# Nanobody substitutions against an Acidobacteriota plasmid stabilization protein

The target was a plasmid stabilization protein from Acidobacteriota.

Target sequence: MRIRFLSLANREVDDAVQWYEAREEGLSREFLDELDRVVRLVRRYPFAGMQIEPDVRRFLFTRFPYSLIYGIDEETIVVIAVASQHREPTYWSDRI

Starting nanobody, numbered sequentially along the chain: EVQLVESGGGLVQAGGSLRLSCVASGIIVRDYPMAWYRQPPGNERDWVATIFRSVTDYADSVKGRFTVSRDNAKNTLYLQMNSLEPEDTATYYCWDHAHEIWGQGTLVTVSS

All structures and outcomes here came from computational prediction, and none has been tested in the laboratory.

## CDR3 and the target backbone

The first trial was His97Arg, in the nanobody's CDR3. His97 hydrogen-bonded to the backbone of target residues Phe61, Phe64 and Tyr66, and lay against Pro65 and Tyr66. Computed binding went down sharply, so the starting nanobody remained the best design so far. The variant had no reliable placement on the target. Arginine can donate hydrogen bonds, but it carries its donors at the end of a long, charged side chain, which probably overshot the backbone groups that histidine reached.

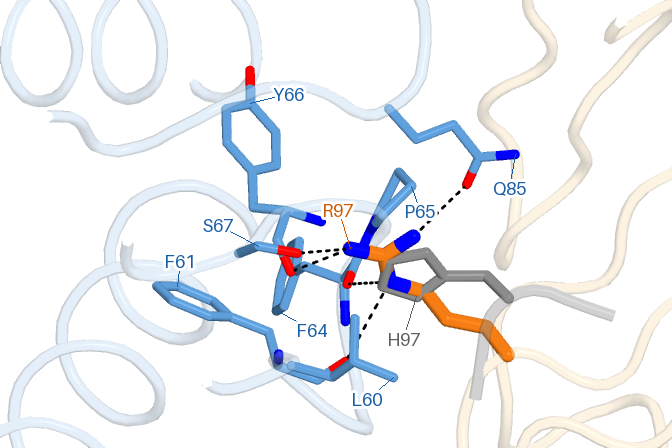
His97Arg near target residues Phe61, Phe64, Pro65 and Tyr66, with the old side chain in gray, the new one in orange and the target's residues in blue. Dashes in these pictures mark polar contacts in a single prediction; the description keeps to bonds found in a majority of the models.

## CDR2 and the target's helical surface

The next substitution was Arg53Thr, in CDR2, where the arginine formed salt bridges with the target's Glu24 and Glu30. The predicted effect was negative. Thr53 only grazed target Leu27 and Arg63, and neighboring contacts shifted. Nanobody Val55 traded target Arg23 for Leu27, Pro33 took over from Ala98 against target Thr62, and His97 lost its hydrogen bond to the Phe64 backbone. A short, neutral side chain cannot pair with the glutamates as arginine does, which likely accounted for much of the decline.

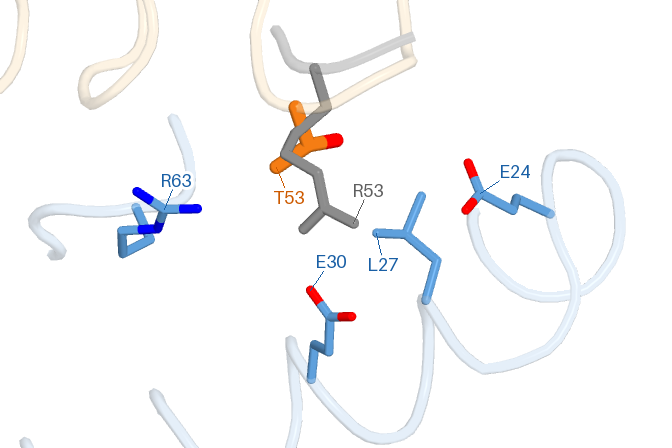
Arg53Thr with target residues Glu24, Leu27, Glu30 and Arg63.

Ser54Glu changed the adjacent nanobody residue, whose hydroxyl hydrogen-bonded to target Glu24. This variant was expected to be a weaker binder than the starting design. Glu54 made only marginal contact with Glu24. The substitution had replaced a hydrogen-bond donor with a carboxylate, and two negative side chains close together would tend to repel.

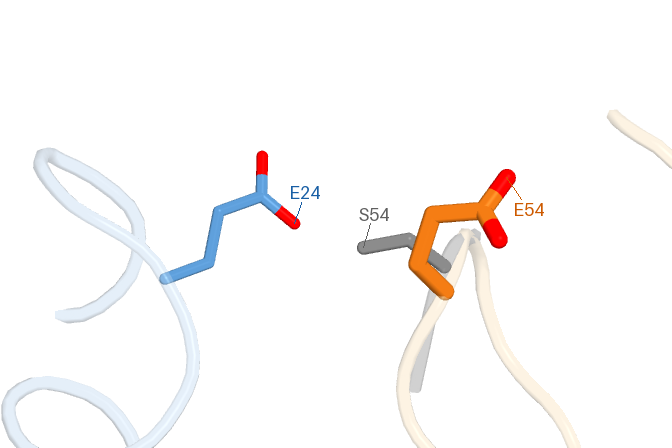
Ser54Glu beside target Glu24.

Ser54Gly then removed the side chain that bonded to target Glu24 altogether. Computed binding went down, and the model could not position the nanobody with confidence. Glycine brings neither charge nor bulk, so the result suggested that the serine hydroxyl was useful in itself. Extra flexibility in the CDR2 loop may also have played a part.

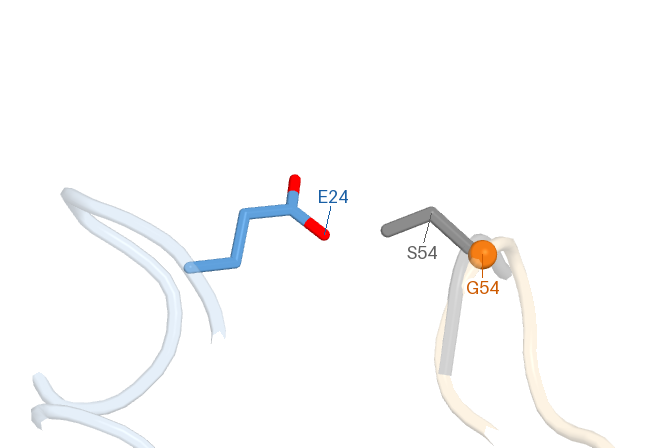
Ser54Gly next to target Glu24.

The following trial, Val55Tyr, concerned a CDR2 valine that rested against Trp19 and Arg23 on a target helix. The predicted effect was strongly negative. No dependable complex emerged, so there were no new contacts to interpret. A plausible reading was that the space against the helix suited a compact side chain and could not take a large aromatic ring.

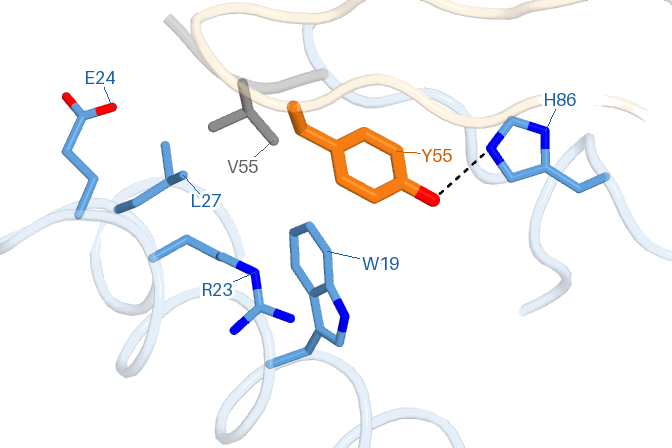
Val55Tyr with target residues Trp19, Arg23, Glu24 and Leu27.

Asp57Trp lay a little further along CDR2, where the aspartate sat against target Trp19. The variant was expected to be a much weaker binder, and its position on the target was uncertain. Two tryptophans can stack favorably, but only with enough room and a suitable angle. Here the new indole may have crowded a spot that a short, polar side chain had fitted.

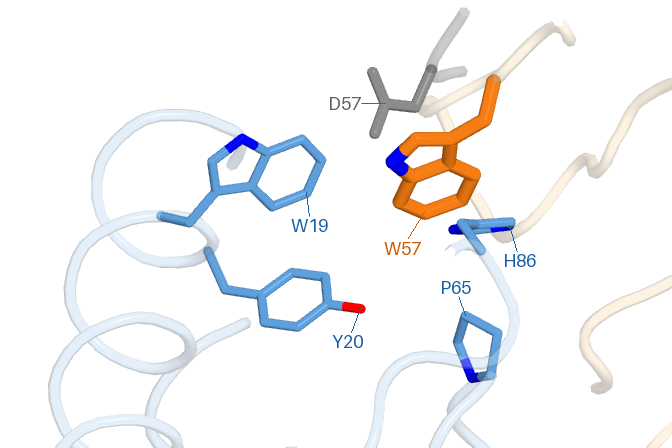
Asp57Trp near target residues Trp19, Tyr20, Pro65 and His86.

## CDR3 at the Phe61–Tyr66 segment

His97Tyr put a phenol in place of the imidazole that bonded to the target backbone at Phe61, Phe64 and Tyr66. Computed binding fell steeply, and the model found no convincing way to dock the variant. Tyrosine keeps a flat ring, but it is larger and its polar group lies farther out. Together with the arginine result, this suggested that the site demanded hydrogen-bonding groups at a particular distance from the nanobody's backbone.

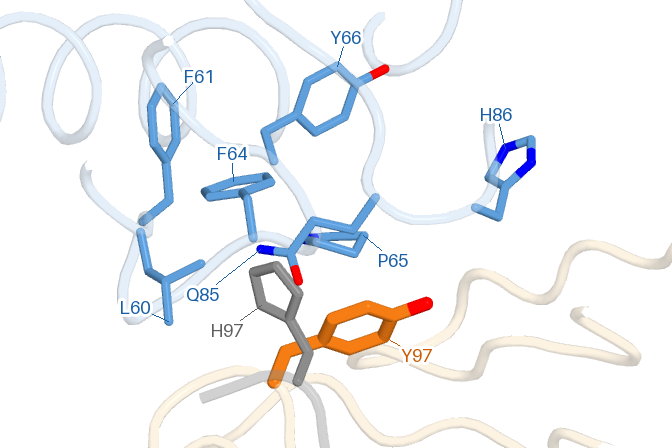
His97Tyr among target residues Leu60, Phe61, Phe64, Pro65 and Tyr66.

## CDR2 around Trp19 and Glu24

Val55Thr exchanged a methyl group for a hydroxyl on the nanobody side chain that touched target Trp19 and Arg23. The predicted effect was negative and large, with no trustworthy bound structure. Threonine is almost the same size and shape as valine, so crowding could hardly explain this result. More likely the position needed a nonpolar surface as well, since a hydroxyl that gives up water without finding a new partner is costly.

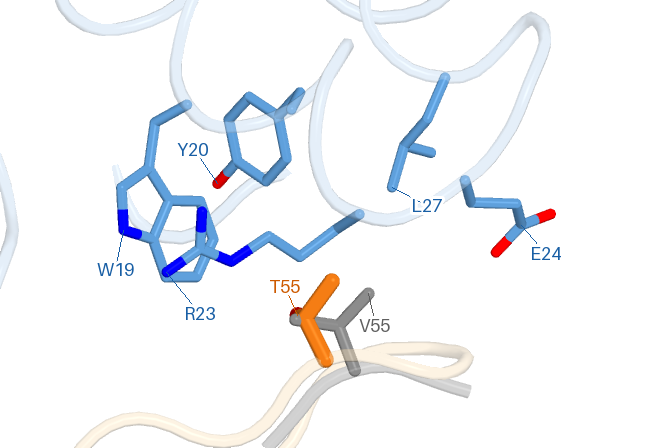
Val55Thr with target residues Trp19, Tyr20, Arg23 and Leu27.

In the Asp57Ala trial, the nanobody aspartate lying against target Trp19 was trimmed to a methyl group. Computed binding went down, though less than it had with tryptophan. Ala57 kept no consistent contact with the target. Alanine was apparently too short to reach Trp19, and it also lacked aspartate's polar end. With both a larger and a smaller residue disfavored, the position seemed to need a fairly specific fit.

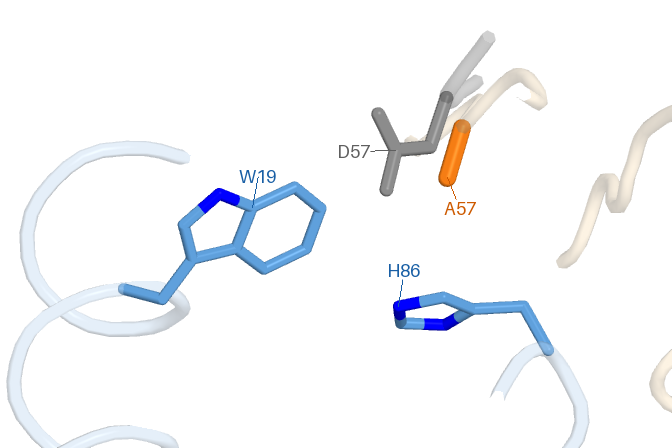
Asp57Ala near target residues Trp19 and His86.

Ser54Tyr kept a hydroxyl at the nanobody position that hydrogen-bonded to target Glu24, but mounted it on an aromatic ring. A much weaker binder was expected, and the model did not settle on a reliable arrangement. The hydroxyl would sit several ångströms farther from the loop, probably too far out to make the same bond. Glutamate, glycine and tyrosine had all fared worse than serine, consistent with a need for a small donor close to the backbone.

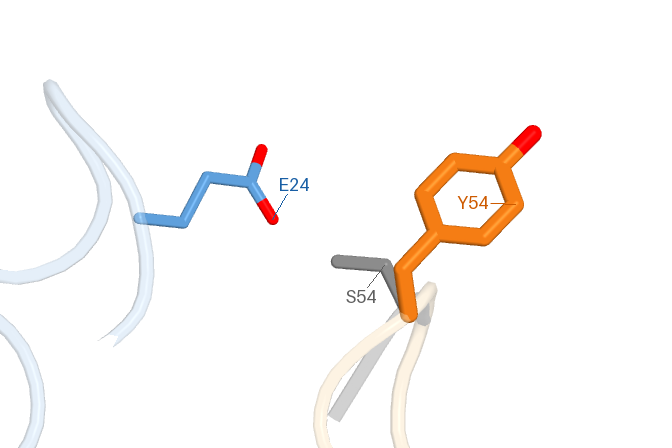
Ser54Tyr alongside target Glu24.

## CDR1 and the Arg63–Pro65 loop

Pro33Asn was in CDR1, where the proline ring nestled against the target's Arg63, Phe64 and Pro65. Computed binding dropped a long way, and the nanobody could no longer be placed with any certainty. Proline offers a compact nonpolar surface and restrains the backbone, whereas asparagine is polar and more flexible. Either difference could have disturbed the fit against the target's Phe64 and Pro65, and this trial could not separate the two.

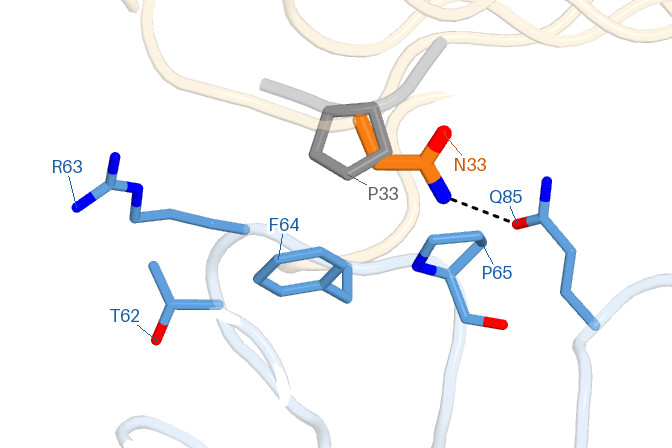
Pro33Asn with target residues Thr62, Arg63, Phe64 and Pro65.

## CDR2 against Trp19 and Arg23

Val55Met placed a longer, unbranched side chain where the nanobody's valine met target Trp19 and Arg23. The predicted effect was heavily negative, and the modelled complex was unreliable. Methionine is hydrophobic, so nonpolar character alone did not appear sufficient. Valine's short, branched shape may have filled the space more neatly or helped to hold the loop in its binding conformation.

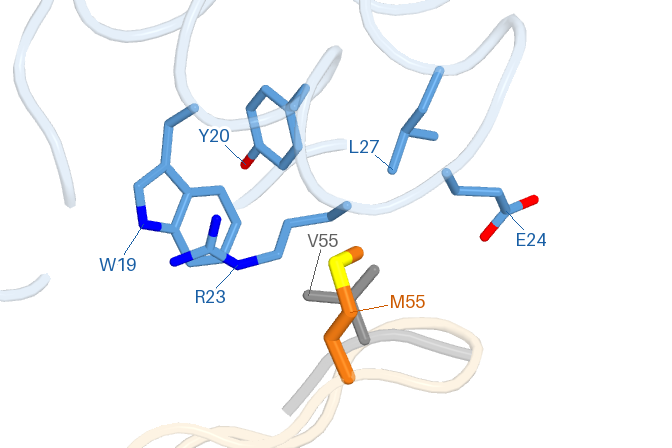
Val55Met near target residues Trp19, Tyr20, Arg23 and Leu27.

Val55His brought an imidazole ring to the same contact with target Trp19 and Arg23. This variant was expected to be a far weaker binder, and it gave no credible docked structure. Histidine is both bigger and more polar than valine. The simplest inference from all the substitutions here was that the position needed small size and nonpolar character together, a combination that tyrosine, threonine, methionine and histidine each lack.

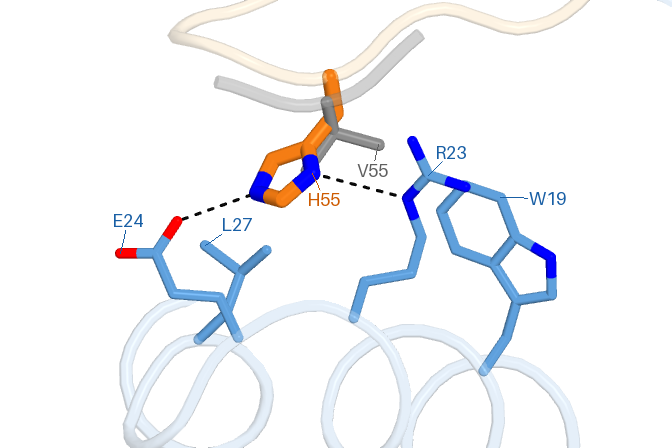
Val55His with target residues Trp19, Arg23, Glu24 and Leu27.

## CDR3 between Leu60 and Gln85

His97Gln substituted an amide for the nanobody imidazole that bonded to the backbone of target Phe61, Phe64 and Tyr66 and lay against Pro65 and Tyr66. Computed binding went up, and this variant became the best design so far.

Gln97 kept those backbone hydrogen bonds and added a hydrogen bond to target Gln85. It now rested against Leu60 instead of Pro65 and Tyr66. Elsewhere, the nanobody's framework residue Trp47 gained both a hydrogen bond and close contact with Gln85, and Arg53 settled against target Glu24. Nanobody Glu100 lost its salt bridge to target Arg58.

Glutamine has about the same reach as histidine and can both donate and accept hydrogen bonds, but it is more flexible. That probably let it satisfy the target backbone while also engaging Gln85, in a space that seemed too tight for arginine or tyrosine.

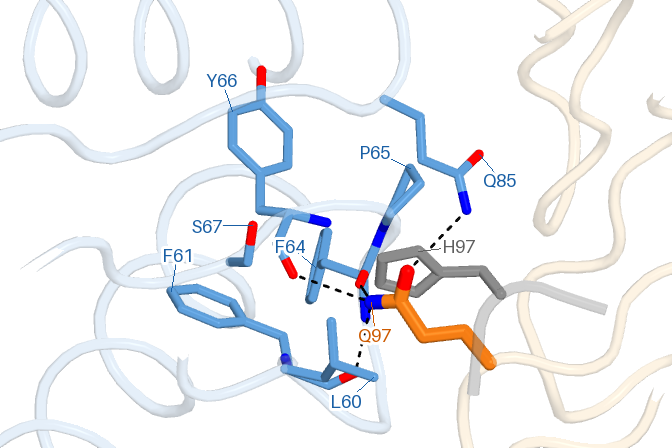
His97Gln among target residues Leu60, Phe61, Phe64, Tyr66 and Gln85.

## The surface around Pro65 and Gln85

Thr50Ile was made on the design carrying Gln97. Thr50, in CDR2, touched target Pro65 and hydrogen-bonded to Gln85. Against the best design so far, the predicted effect was severely negative, with no well-defined binding position. Isoleucine keeps threonine's branching but is larger and has no hydroxyl. It probably left the Gln85 amide without a partner, and may have crowded it too.

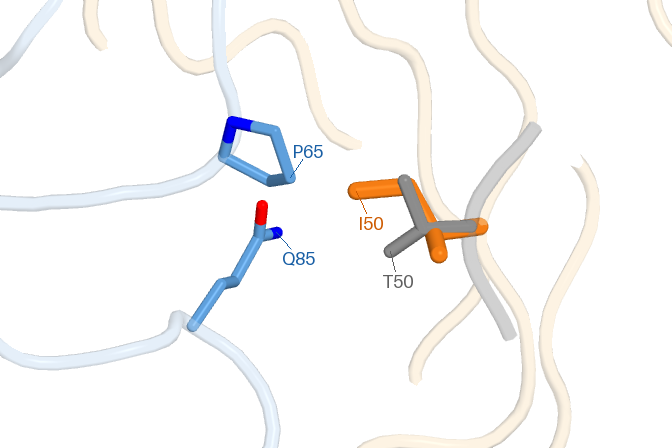
Thr50Ile with target residues Pro65 and Gln85.

Ala35Gln, also made on the Gln97 design, changed a CDR1 alanine that only brushed target Gln85. Computed binding went down by a wide margin, and the model gave no dependable placement. Alanine's faint contact did not in itself explain so large a change. Its small size may have been what mattered, leaving room for Gln85 to meet the nanobody's Trp47, Thr50 and Gln97.

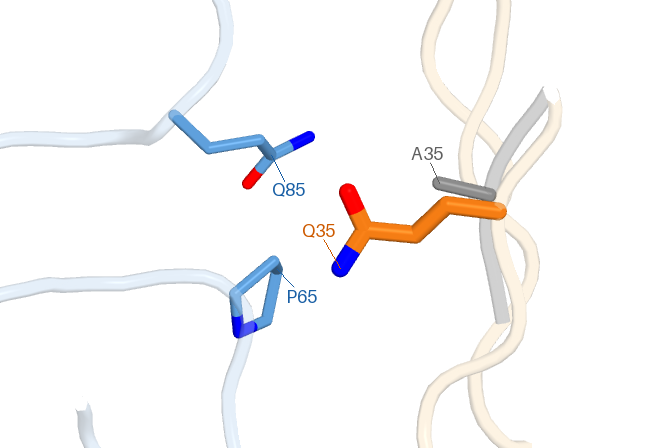
Ala35Gln near target residues Pro65 and Gln85.

## CDR2 and Phe64

Phe52Leu replaced a CDR2 aromatic ring with a smaller aliphatic side chain. In the best design so far, Phe52 lay against target Arg63 and Phe64. The variant was expected to be a much stronger binder, and the substitution was kept along with Gln97.

Leu52 retained the contact with Phe64 but not the one with Arg63, while nanobody Tyr32 gained contact with target Thr62. These modest changes did not fully explain the size of the predicted gain. Possibly leucine preserved the hydrophobic contact while relieving crowding from the rigid ring, letting the surrounding loops sit more comfortably.

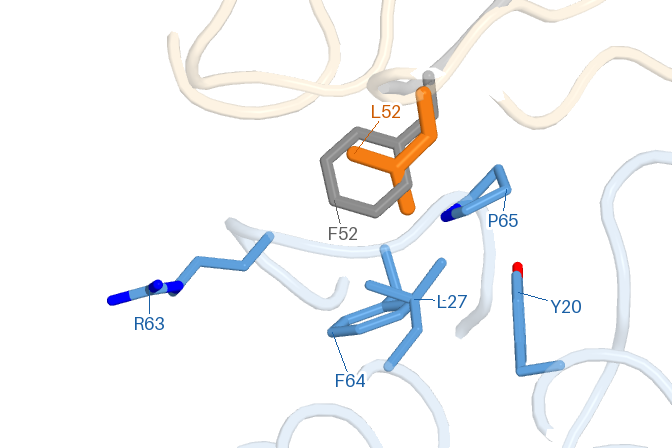
Phe52Leu with target residues Tyr20, Leu27, Arg63, Phe64 and Pro65.

## The resulting design

The best design overall carried His97Gln and Phe52Leu. Its computed binding was far above that of the starting nanobody, and its interface was predicted with confidence.

Final sequence: EVQLVESGGGLVQAGGSLRLSCVASGIIVRDYPMAWYRQPPGNERDWVATILRSVTDYADSVKGRFTVSRDNAKNTLYLQMNSLEPEDTATYYCWDQAHEIWGQGTLVTVSS

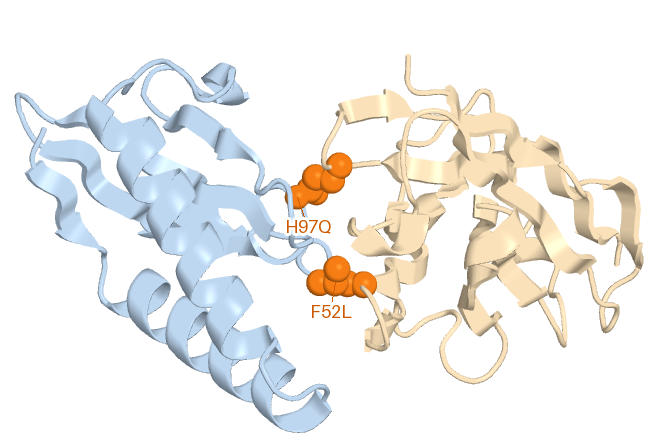
The whole final complex, with the target in pale blue, the nanobody in pale orange and the side chains that differ from the start as orange spheres.

## What the predictions favored for this target

Along the target's Phe61–Tyr66 segment, the predictions favored a medium-length polar side chain at nanobody position 97. Glutamine did best, bonding to both the backbone and Gln85, while arginine and tyrosine were strongly disfavored. Beside it, target Phe64 was best served by compact nonpolar residues, with proline preferred to asparagine at position 33 and leucine to phenylalanine at position 52. Target Gln85 appeared to need a hydroxyl at nanobody position 50 and the room left by alanine at position 35.

On the helical side, the predictions favored a long, positive side chain at nanobody position 53 for target Glu24 and Glu30, and a small hydrogen-bond donor at position 54 for Glu24. Valine was preferred at position 55, where it ended up against target Tyr20, Arg23 and Leu27. So was aspartate at position 57, which in the final model touched target Trp19 and hydrogen-bonded to His86.

The changes to avoid were added bulk at these close contacts, a negative charge facing Glu24, polar groups in place of nonpolar packing, and the removal of side chains that made hydrogen bonds or salt bridges. Both predicted gains came from side chains no larger than the originals that preserved the central interaction at their position.